The target was a bacterial VapC45 PIN-like domain-containing protein.

Target sequence: MKIVIDECLPKRMTQFFKKDSAYTVPQIGLNGSKDTELLEELDKRGIDVFVTIDGNIEYQQQFINRTFGTVVIISVSNRFNDLLHLKDKILEAVDSVSHGKIEHVF

Starting binder: NQEDEEEERAARSFSALLRRAKREFKRLRREGPSREEILRRLEEMLRREGGGLPPVVVANAYRVVRIMVSQ

Modelled complex:
């Protein structure tokens, strides 16, 4: 399973996942890419799941019909320690989300 | 530092408010009102209990409640 974690999320979140399964957007060389271009590149690379933290409905429409599933974390903080309590729910969502679909974690 | 402490307090407040909303949702779902009525009651609860909390906490709680009821 290839998991990509959005740039705004802490790099330490990769520690939630099995070794070599998860990488951040900067770790795969795509930092600074804007919305559509990032998602198109993720499609081309054949990732399985994208993990982000963003609440905007219009923004989330971009994840529909992608070749990967998307997990959206709803939190007021992106600090690792503040997201740690969601670890099990994030893992469940990553395992269950279908391509072209969004699962929300809260 | 003060910014870290403020962010931690916001996160704890959000978690606490969500726990109350989730508990109330489970209760209302068993009692049988419509999804629309459940949503109205949960949003009313957030309006009453969100006073004094940071706006971002309250806004995100409303978003969670709407998602939770729609599932």
């Amino acid at each position: 399973m290839k998991i990509v974690i959005d740039e705004c999320l802490p790099k330490r979140m990769t520690q939630f996942f099995k070794k070599d399964s998860a990488y951040t957007v900067p770790q795969i060389g795509l930092n600074g890419s804007k919305d559509t271009e990032l998602l198109e590149e993720l499609d081309k690379r054949g990732i399985d799941v994208f993990v982000t933290i963003d609440g905007n409905i219009e923004y989330q429409q971009q994840f529909i019909n992608r070749t990967f599933g998307t997990v959206v974390i709803i939190s007021v903080s992106n600090r690792f320690n503040d997201l740690l309590h969601l670890k099990d729910k994030i893992l469940e969502a990553v395992d269950s989300v279908s391509h072209g679909k969004i699962e929300h974690v809260f | 530092n003060q910014e870290d402490e403020e962010e931690e307090r916001a996160a704890r407040s959000f978690s606490a408010l969500l726990r109350r909303a989730k508990r109330e949702f489970k209760r209302l779902r068993r009692e049988g009102p419509s999804r629309e009525e459940i949503l109205r009651r949960l949003e009313e609860m957030l309006r009453r209990e969100g006073g004094g909390l940071p706006p971002v906490v309250v806004a995100n709680a409303y978003r969670v409640v709407r998602i939770m009821v729609s599932q």

All structures and outcomes described here were computed rather than measured, and real binding may differ.

## Mutant 1: Ile67→Gln

In the starting binder, which served as the first template, Ile67 of helix 3 rested against the target's His104 and Phe106. The swap Ile67→Gln made predicted binding far weaker. The mutant could not be placed reliably on the target, probably because a polar amide was a poor substitute for a hydrocarbon beside these rings.

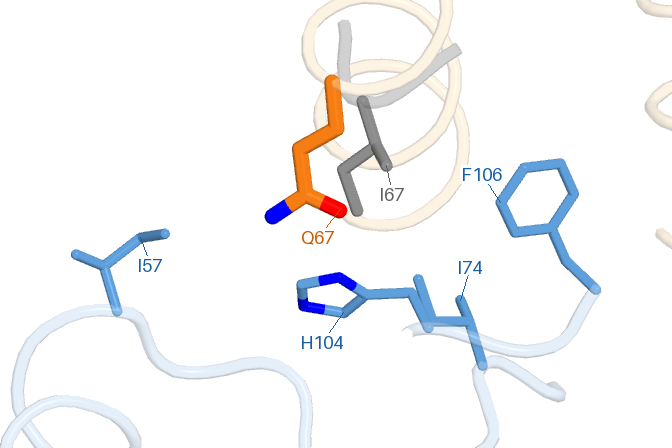
Ile67→Gln laid onto the template's pose, with the old side chain gray, the new one orange, and target residues Ile57, Ile74, His104 and Phe106 blue. Only one of the repeated predictions is pictured each time, with dashes for its possible hydrogen bonds; the text counts only contacts that most of the models share.

## Mutant 2: Arg63→Pro

The binder's Arg63, also in helix 3, formed a hydrogen bond to the backbone of target Gly55. The prediction for Arg63→Pro was a large loss of binding. No dependable bound structure emerged. Proline cannot donate that hydrogen bond and tends to break helices, so it may have disturbed neighboring contacts as well.

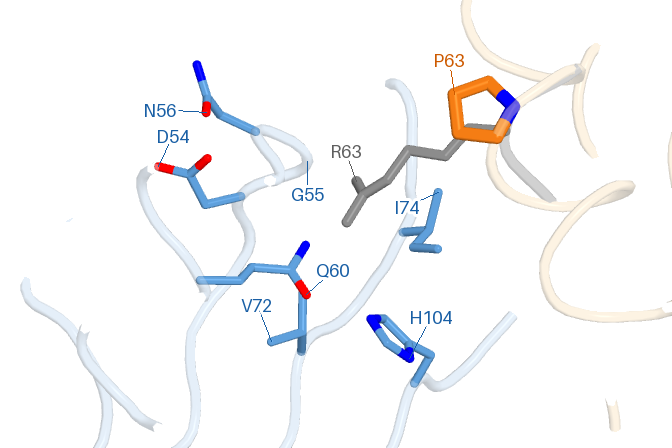
Arg63→Pro laid onto the template's pose, near target Asp54, Gly55 and Asn56.

## Mutant 3: Arg63→Lys

Arg63→Lys replaced the same partner of target Gly55 while preserving its positive charge. Its computed effect was to strengthen binding, and the mutant became the template. Lys63 exchanged the backbone hydrogen bond for a salt bridge with target Asp54, while binder Ala11 lost contact with target Asp82. The direct pairing of opposite charges was the likely source of the gain.

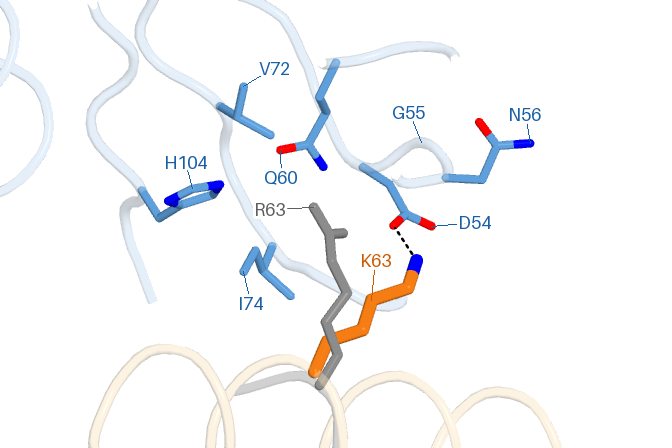
Arg63→Lys, near target Asp54, Gly55 and Asn56.

## Mutant 4: Glu7→Arg

In binder helix 1, Glu7 lay against the target's Ser77 and Arg79, forming a hydrogen bond with the former and a salt bridge with the latter. When Glu7→Arg reversed its charge, predicted binding held about level, and the template was retained.

Arg7 lost both bonds but still touched target Arg79, bringing like charges together. Elsewhere, binder Ala11 regained target Asp82, and binder Lys22 gained a hydrogen bond to the backbone of target Phe106. Either these contacts compensated, or Glu7 had contributed less than its bonds suggested.

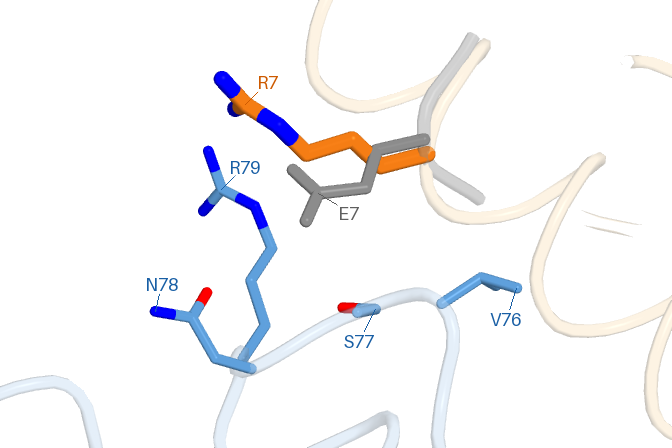
Glu7→Arg, beside target Ser77, Asn78 and Arg79.

## Mutant 5: Val56→Ile

Val56, in binder helix 3, only grazed the target's Val76. With Val56→Ile in place, modelled binding was about the same as for the template, and the swap was not kept. The larger side chain made equally faint contact, so its extra carbon apparently added little. The binder's Ala11 and Lys22 gained the same contacts as in mutant 4.

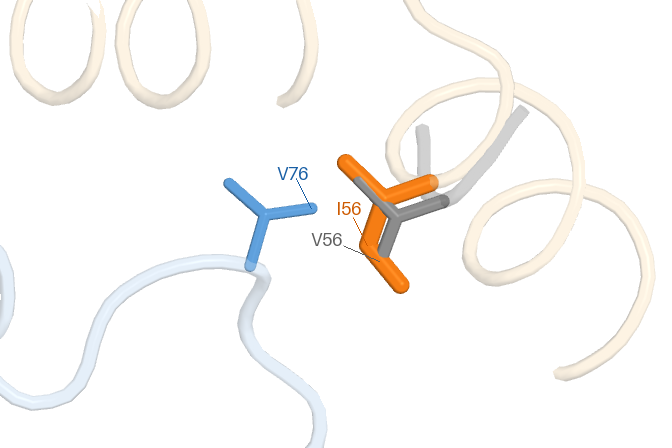
Val56→Ile, beside target Val76.

## Mutant 6: Leu18→Arg

Leu18, in binder helix 1, made light contact with the target's Phe106. Leu18→Arg made predicted binding weaker and was set aside. Yet Arg18 lay against Phe106 and formed a hydrogen bond with target His85, and binder Lys22 gained its backbone hydrogen bond. These contacts did not explain the loss, although partly burying a charge in place of a nonpolar group may have cost more than they returned.

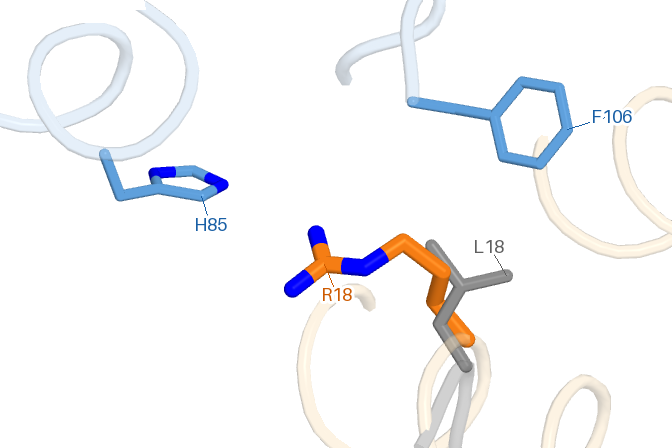
Leu18→Arg, with target His85 and Phe106.

## Mutant 7: Leu18→Ile

Leu18→Ile exchanged the same leucine, at the fringe of target Phe106, for its isomer. The prediction was a gain in binding, and this mutant became the template. Ile18 still only brushed Phe106. The binder's Ala11 contact and Lys22 hydrogen bond returned, but they had also done so in mutants 4 and 5 without benefit, so the contacts left this gain unexplained.

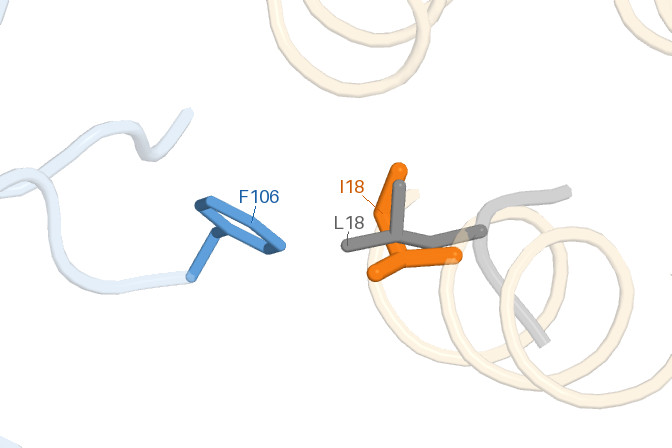
Leu18→Ile, beside target Phe106.

## Mutant 8: Phe14→Met

The ring of Phe14, in binder helix 1, lay across the target's Ile74, Ser75 and Val76. The modelled effect of Phe14→Met was to weaken binding greatly, so phenylalanine stayed.

Met14 reached the same residues. However, binder Met68 lost contact with target Phe106 and binder Glu8 approached the like-charged target Asp82, although binder Val56 settled against Val76. A flexible chain probably could not seat the helix as a broad, rigid ring did.

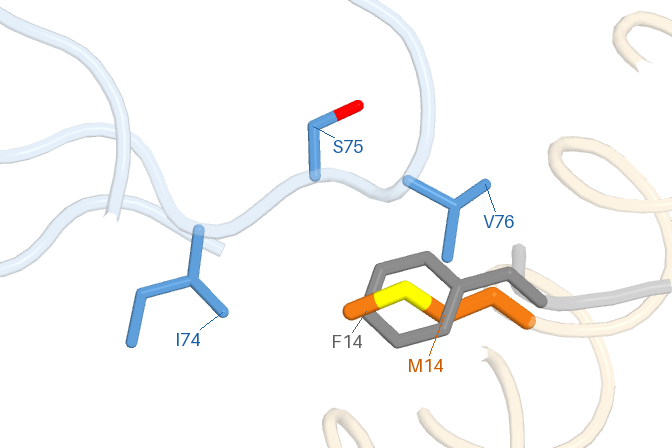
Phe14→Met, against target Ile74, Ser75 and Val76.

## Mutant 9: Ala11→Val

Ala11, in binder helix 1, sat against the target's Asp82. After Ala11→Val, predicted binding was essentially unchanged, and the template stood. Val11 touched target Val76 as well as Asp82, but binder Asp4 no longer packed against target Arg79, nor binder Phe14 against target Ser75. The added bulk seemed to redistribute the packing without improving it.

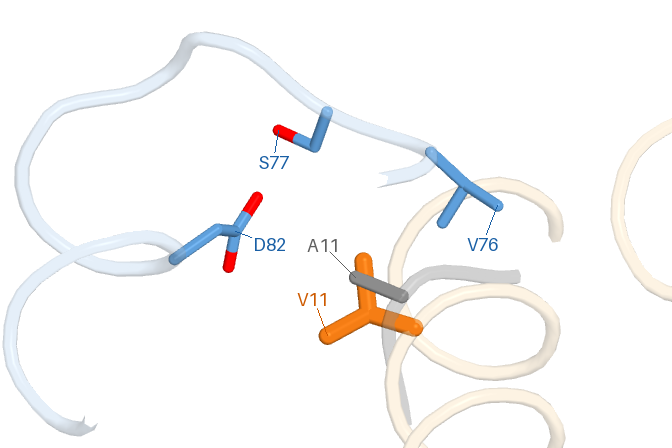
Ala11→Val, among target Val76, Ser77 and Asp82.

## Mutant 10: Phe14→Ile

Phe14→Ile put a branched aliphatic group where the binder's ring had covered target Ile74, Ser75 and Val76. With this swap, expected binding was far weaker than for the template. The mutant had no trustworthy placement on the target. Since isoleucine is strongly hydrophobic, the result suggested that shape mattered here as well as nonpolar character.

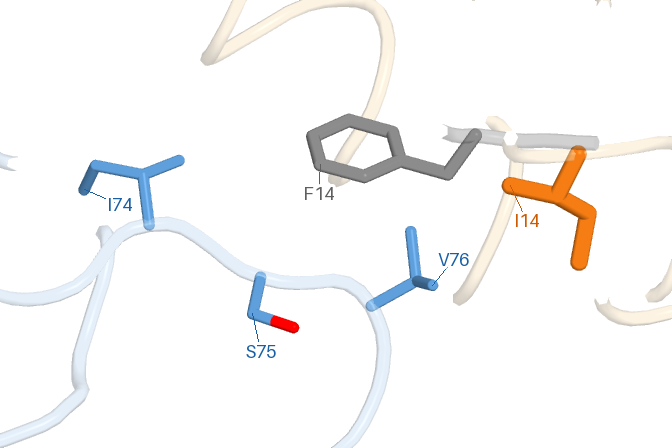
Phe14→Ile, with target Ile74, Ser75 and Val76.

## Mutant 11: Phe14→Leu

Leucine branches at the same carbon as phenylalanine, the binder residue that spanned target Ile74 to Val76. Phe14→Leu made computed binding much weaker and was discarded.

Leu14 lost Ile74 and only skimmed Ser75 and Val76. Binder Ser15 gained a hydrogen bond to target His85 and binder Ile18 closed onto target Phe106, while binder Glu8 again neared target Asp82. The new contacts apparently could not make up for the missing ring.

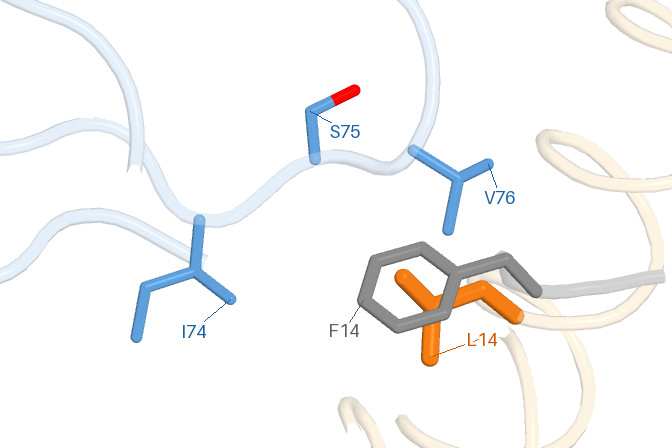
Phe14→Leu, beside target Ile74, Ser75 and Val76.

## Mutant 12: Phe14→Ala

Phe14→Ala cut the binder side chain covering target Ile74, Ser75 and Val76 down to a methyl group. The predicted result was a large loss of binding, and the template was kept. Ala14 reached only Val76. Together with the other swaps at this position, this pointed to a need for a broad aromatic surface.

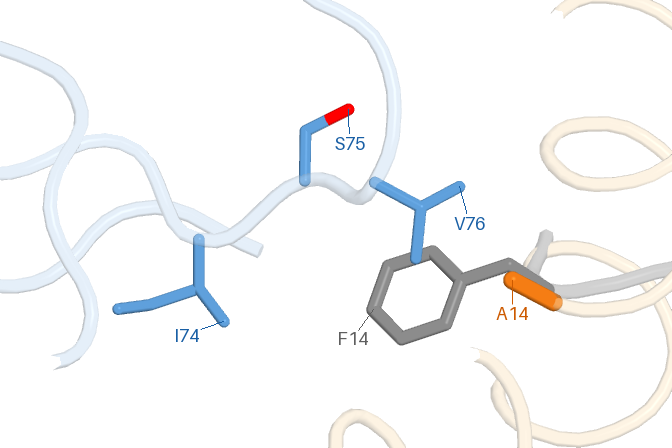
Phe14→Ala, facing target Ile74, Ser75 and Val76.

## Mutant 13: Asp4→Ser

Near the start of binder helix 1, Asp4 leaned on the target's Arg79 and formed a salt bridge with it. Asp4→Ser left modelled binding much as it was, and was not carried forward. Ser4 had no salt bridge and scarcely reached Arg79. The bridge may have been dispensable because binder Glu7 could pair with the same arginine.

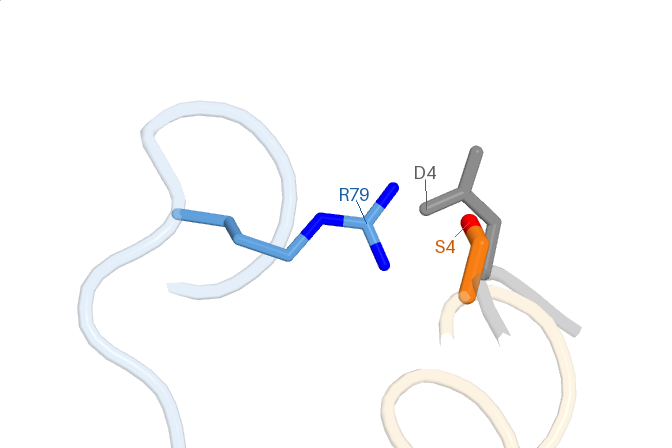
Asp4→Ser, beside target Arg79.

## Mutant 14: Asp4→Gln

Asp4→Gln replaced the same acidic partner of target Arg79 with a longer, neutral side chain. Predicted binding held roughly steady, and aspartate remained in the template. Gln4 preserved the packing against Arg79 without the salt bridge. As serine and glutamine fared alike, neither charge nor close packing seemed important here.

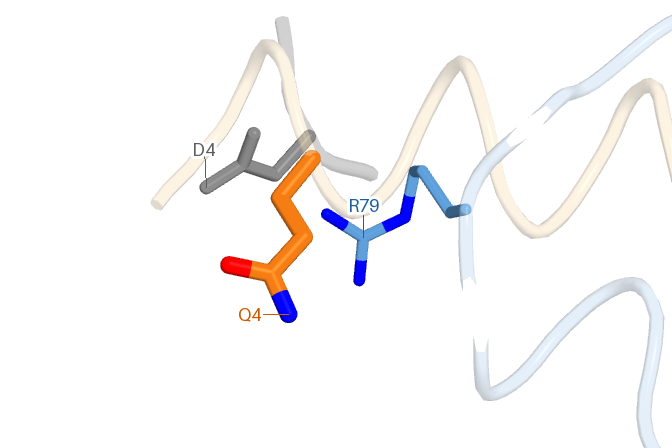
Asp4→Gln, beside target Arg79.

## Mutant 15: Ser13→Gln and Lys22→Arg

Two swaps came together in binder helix 1. Ser13 had no consistent contact with the target. Lys22 lay against target Phe106 and hydrogen-bonded to its backbone, close to the like charge of target Lys89. With Ser13→Gln and Lys22→Arg in place, predicted binding was stronger than for the template, and both were carried forward.

Gln13 likewise found no lasting partner, and Arg22 repeated the contacts of lysine, so the contacts offered no explanation. Glutamine favors helices more than serine does, and arginine offers more hydrogen-bond donors than lysine. Either could have helped, but neither swap was tested alone.

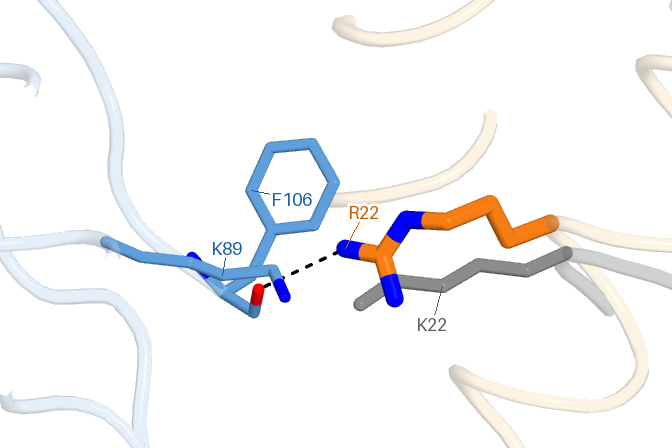
Lys22→Arg, with target Lys89 and Phe106.

## Mutant 16: Asn60→Thr

Asn60, in binder helix 3, rested on the target's Val76. Asn60→Thr made predicted binding stronger, and the swap was kept. Thr60 maintained that contact, while binder Ile67 gained packing against target Ile74. Threonine's methyl group probably suited the nonpolar valine better than an amide did, and may have let the helix settle closer.

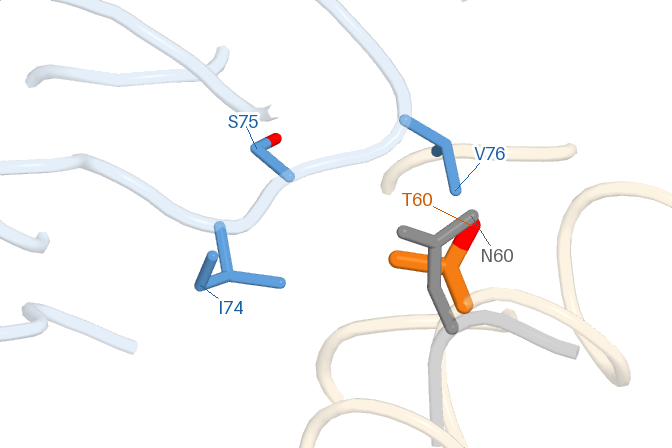
Asn60→Thr, near target Ile74, Ser75 and Val76.

## The resulting binder

Mutant 16 was the best design overall, combining Ser13→Gln, Leu18→Ile, Lys22→Arg, Asn60→Thr and Arg63→Lys. Its interface was modelled with confidence, and its predicted binding was far better than that of the starting binder.

Final sequence: NQEDEEEERAARQFSALIRRARREFKRLRREGPSREEILRRLEEMLRREGGGLPPVVVATAYKVVRIMVSQ

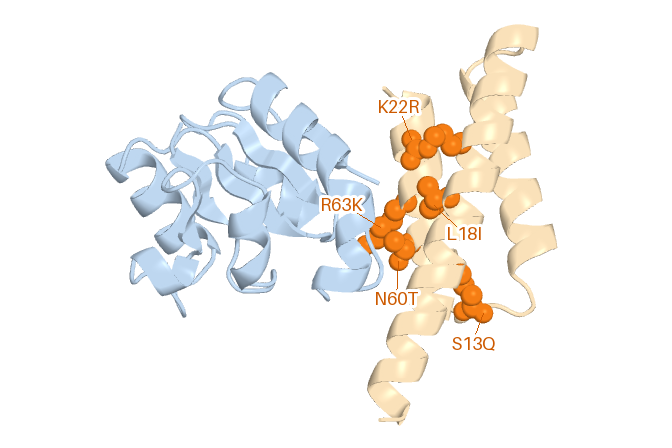
The whole final complex, with the target pale blue, the binder pale orange, and side chains that differ from the start as orange spheres.

The predictions favored a binder that covered the target's Ile74 to Val76, His104 and Phe106 with well-fitted nonpolar groups. The clearest needs were an aromatic ring at binder position 14 and a hydrophobic residue at 67, with binder Val64 and Met68 packing alongside. Around this core, the preferred binder residues were lysine at 63, opposite target Asp54, threonine at 60 and isoleucine at 18. Glutamine at 13 and arginine at 22 were supported only as a pair.

Binder positions 4, 7, 11 and 56 tolerated the swaps tried, even when a salt bridge to target Arg79 was lost. The changes that the predictions argued against were an aliphatic replacement for the ring at 14, a polar amide at 67, proline at 63 and arginine at 18.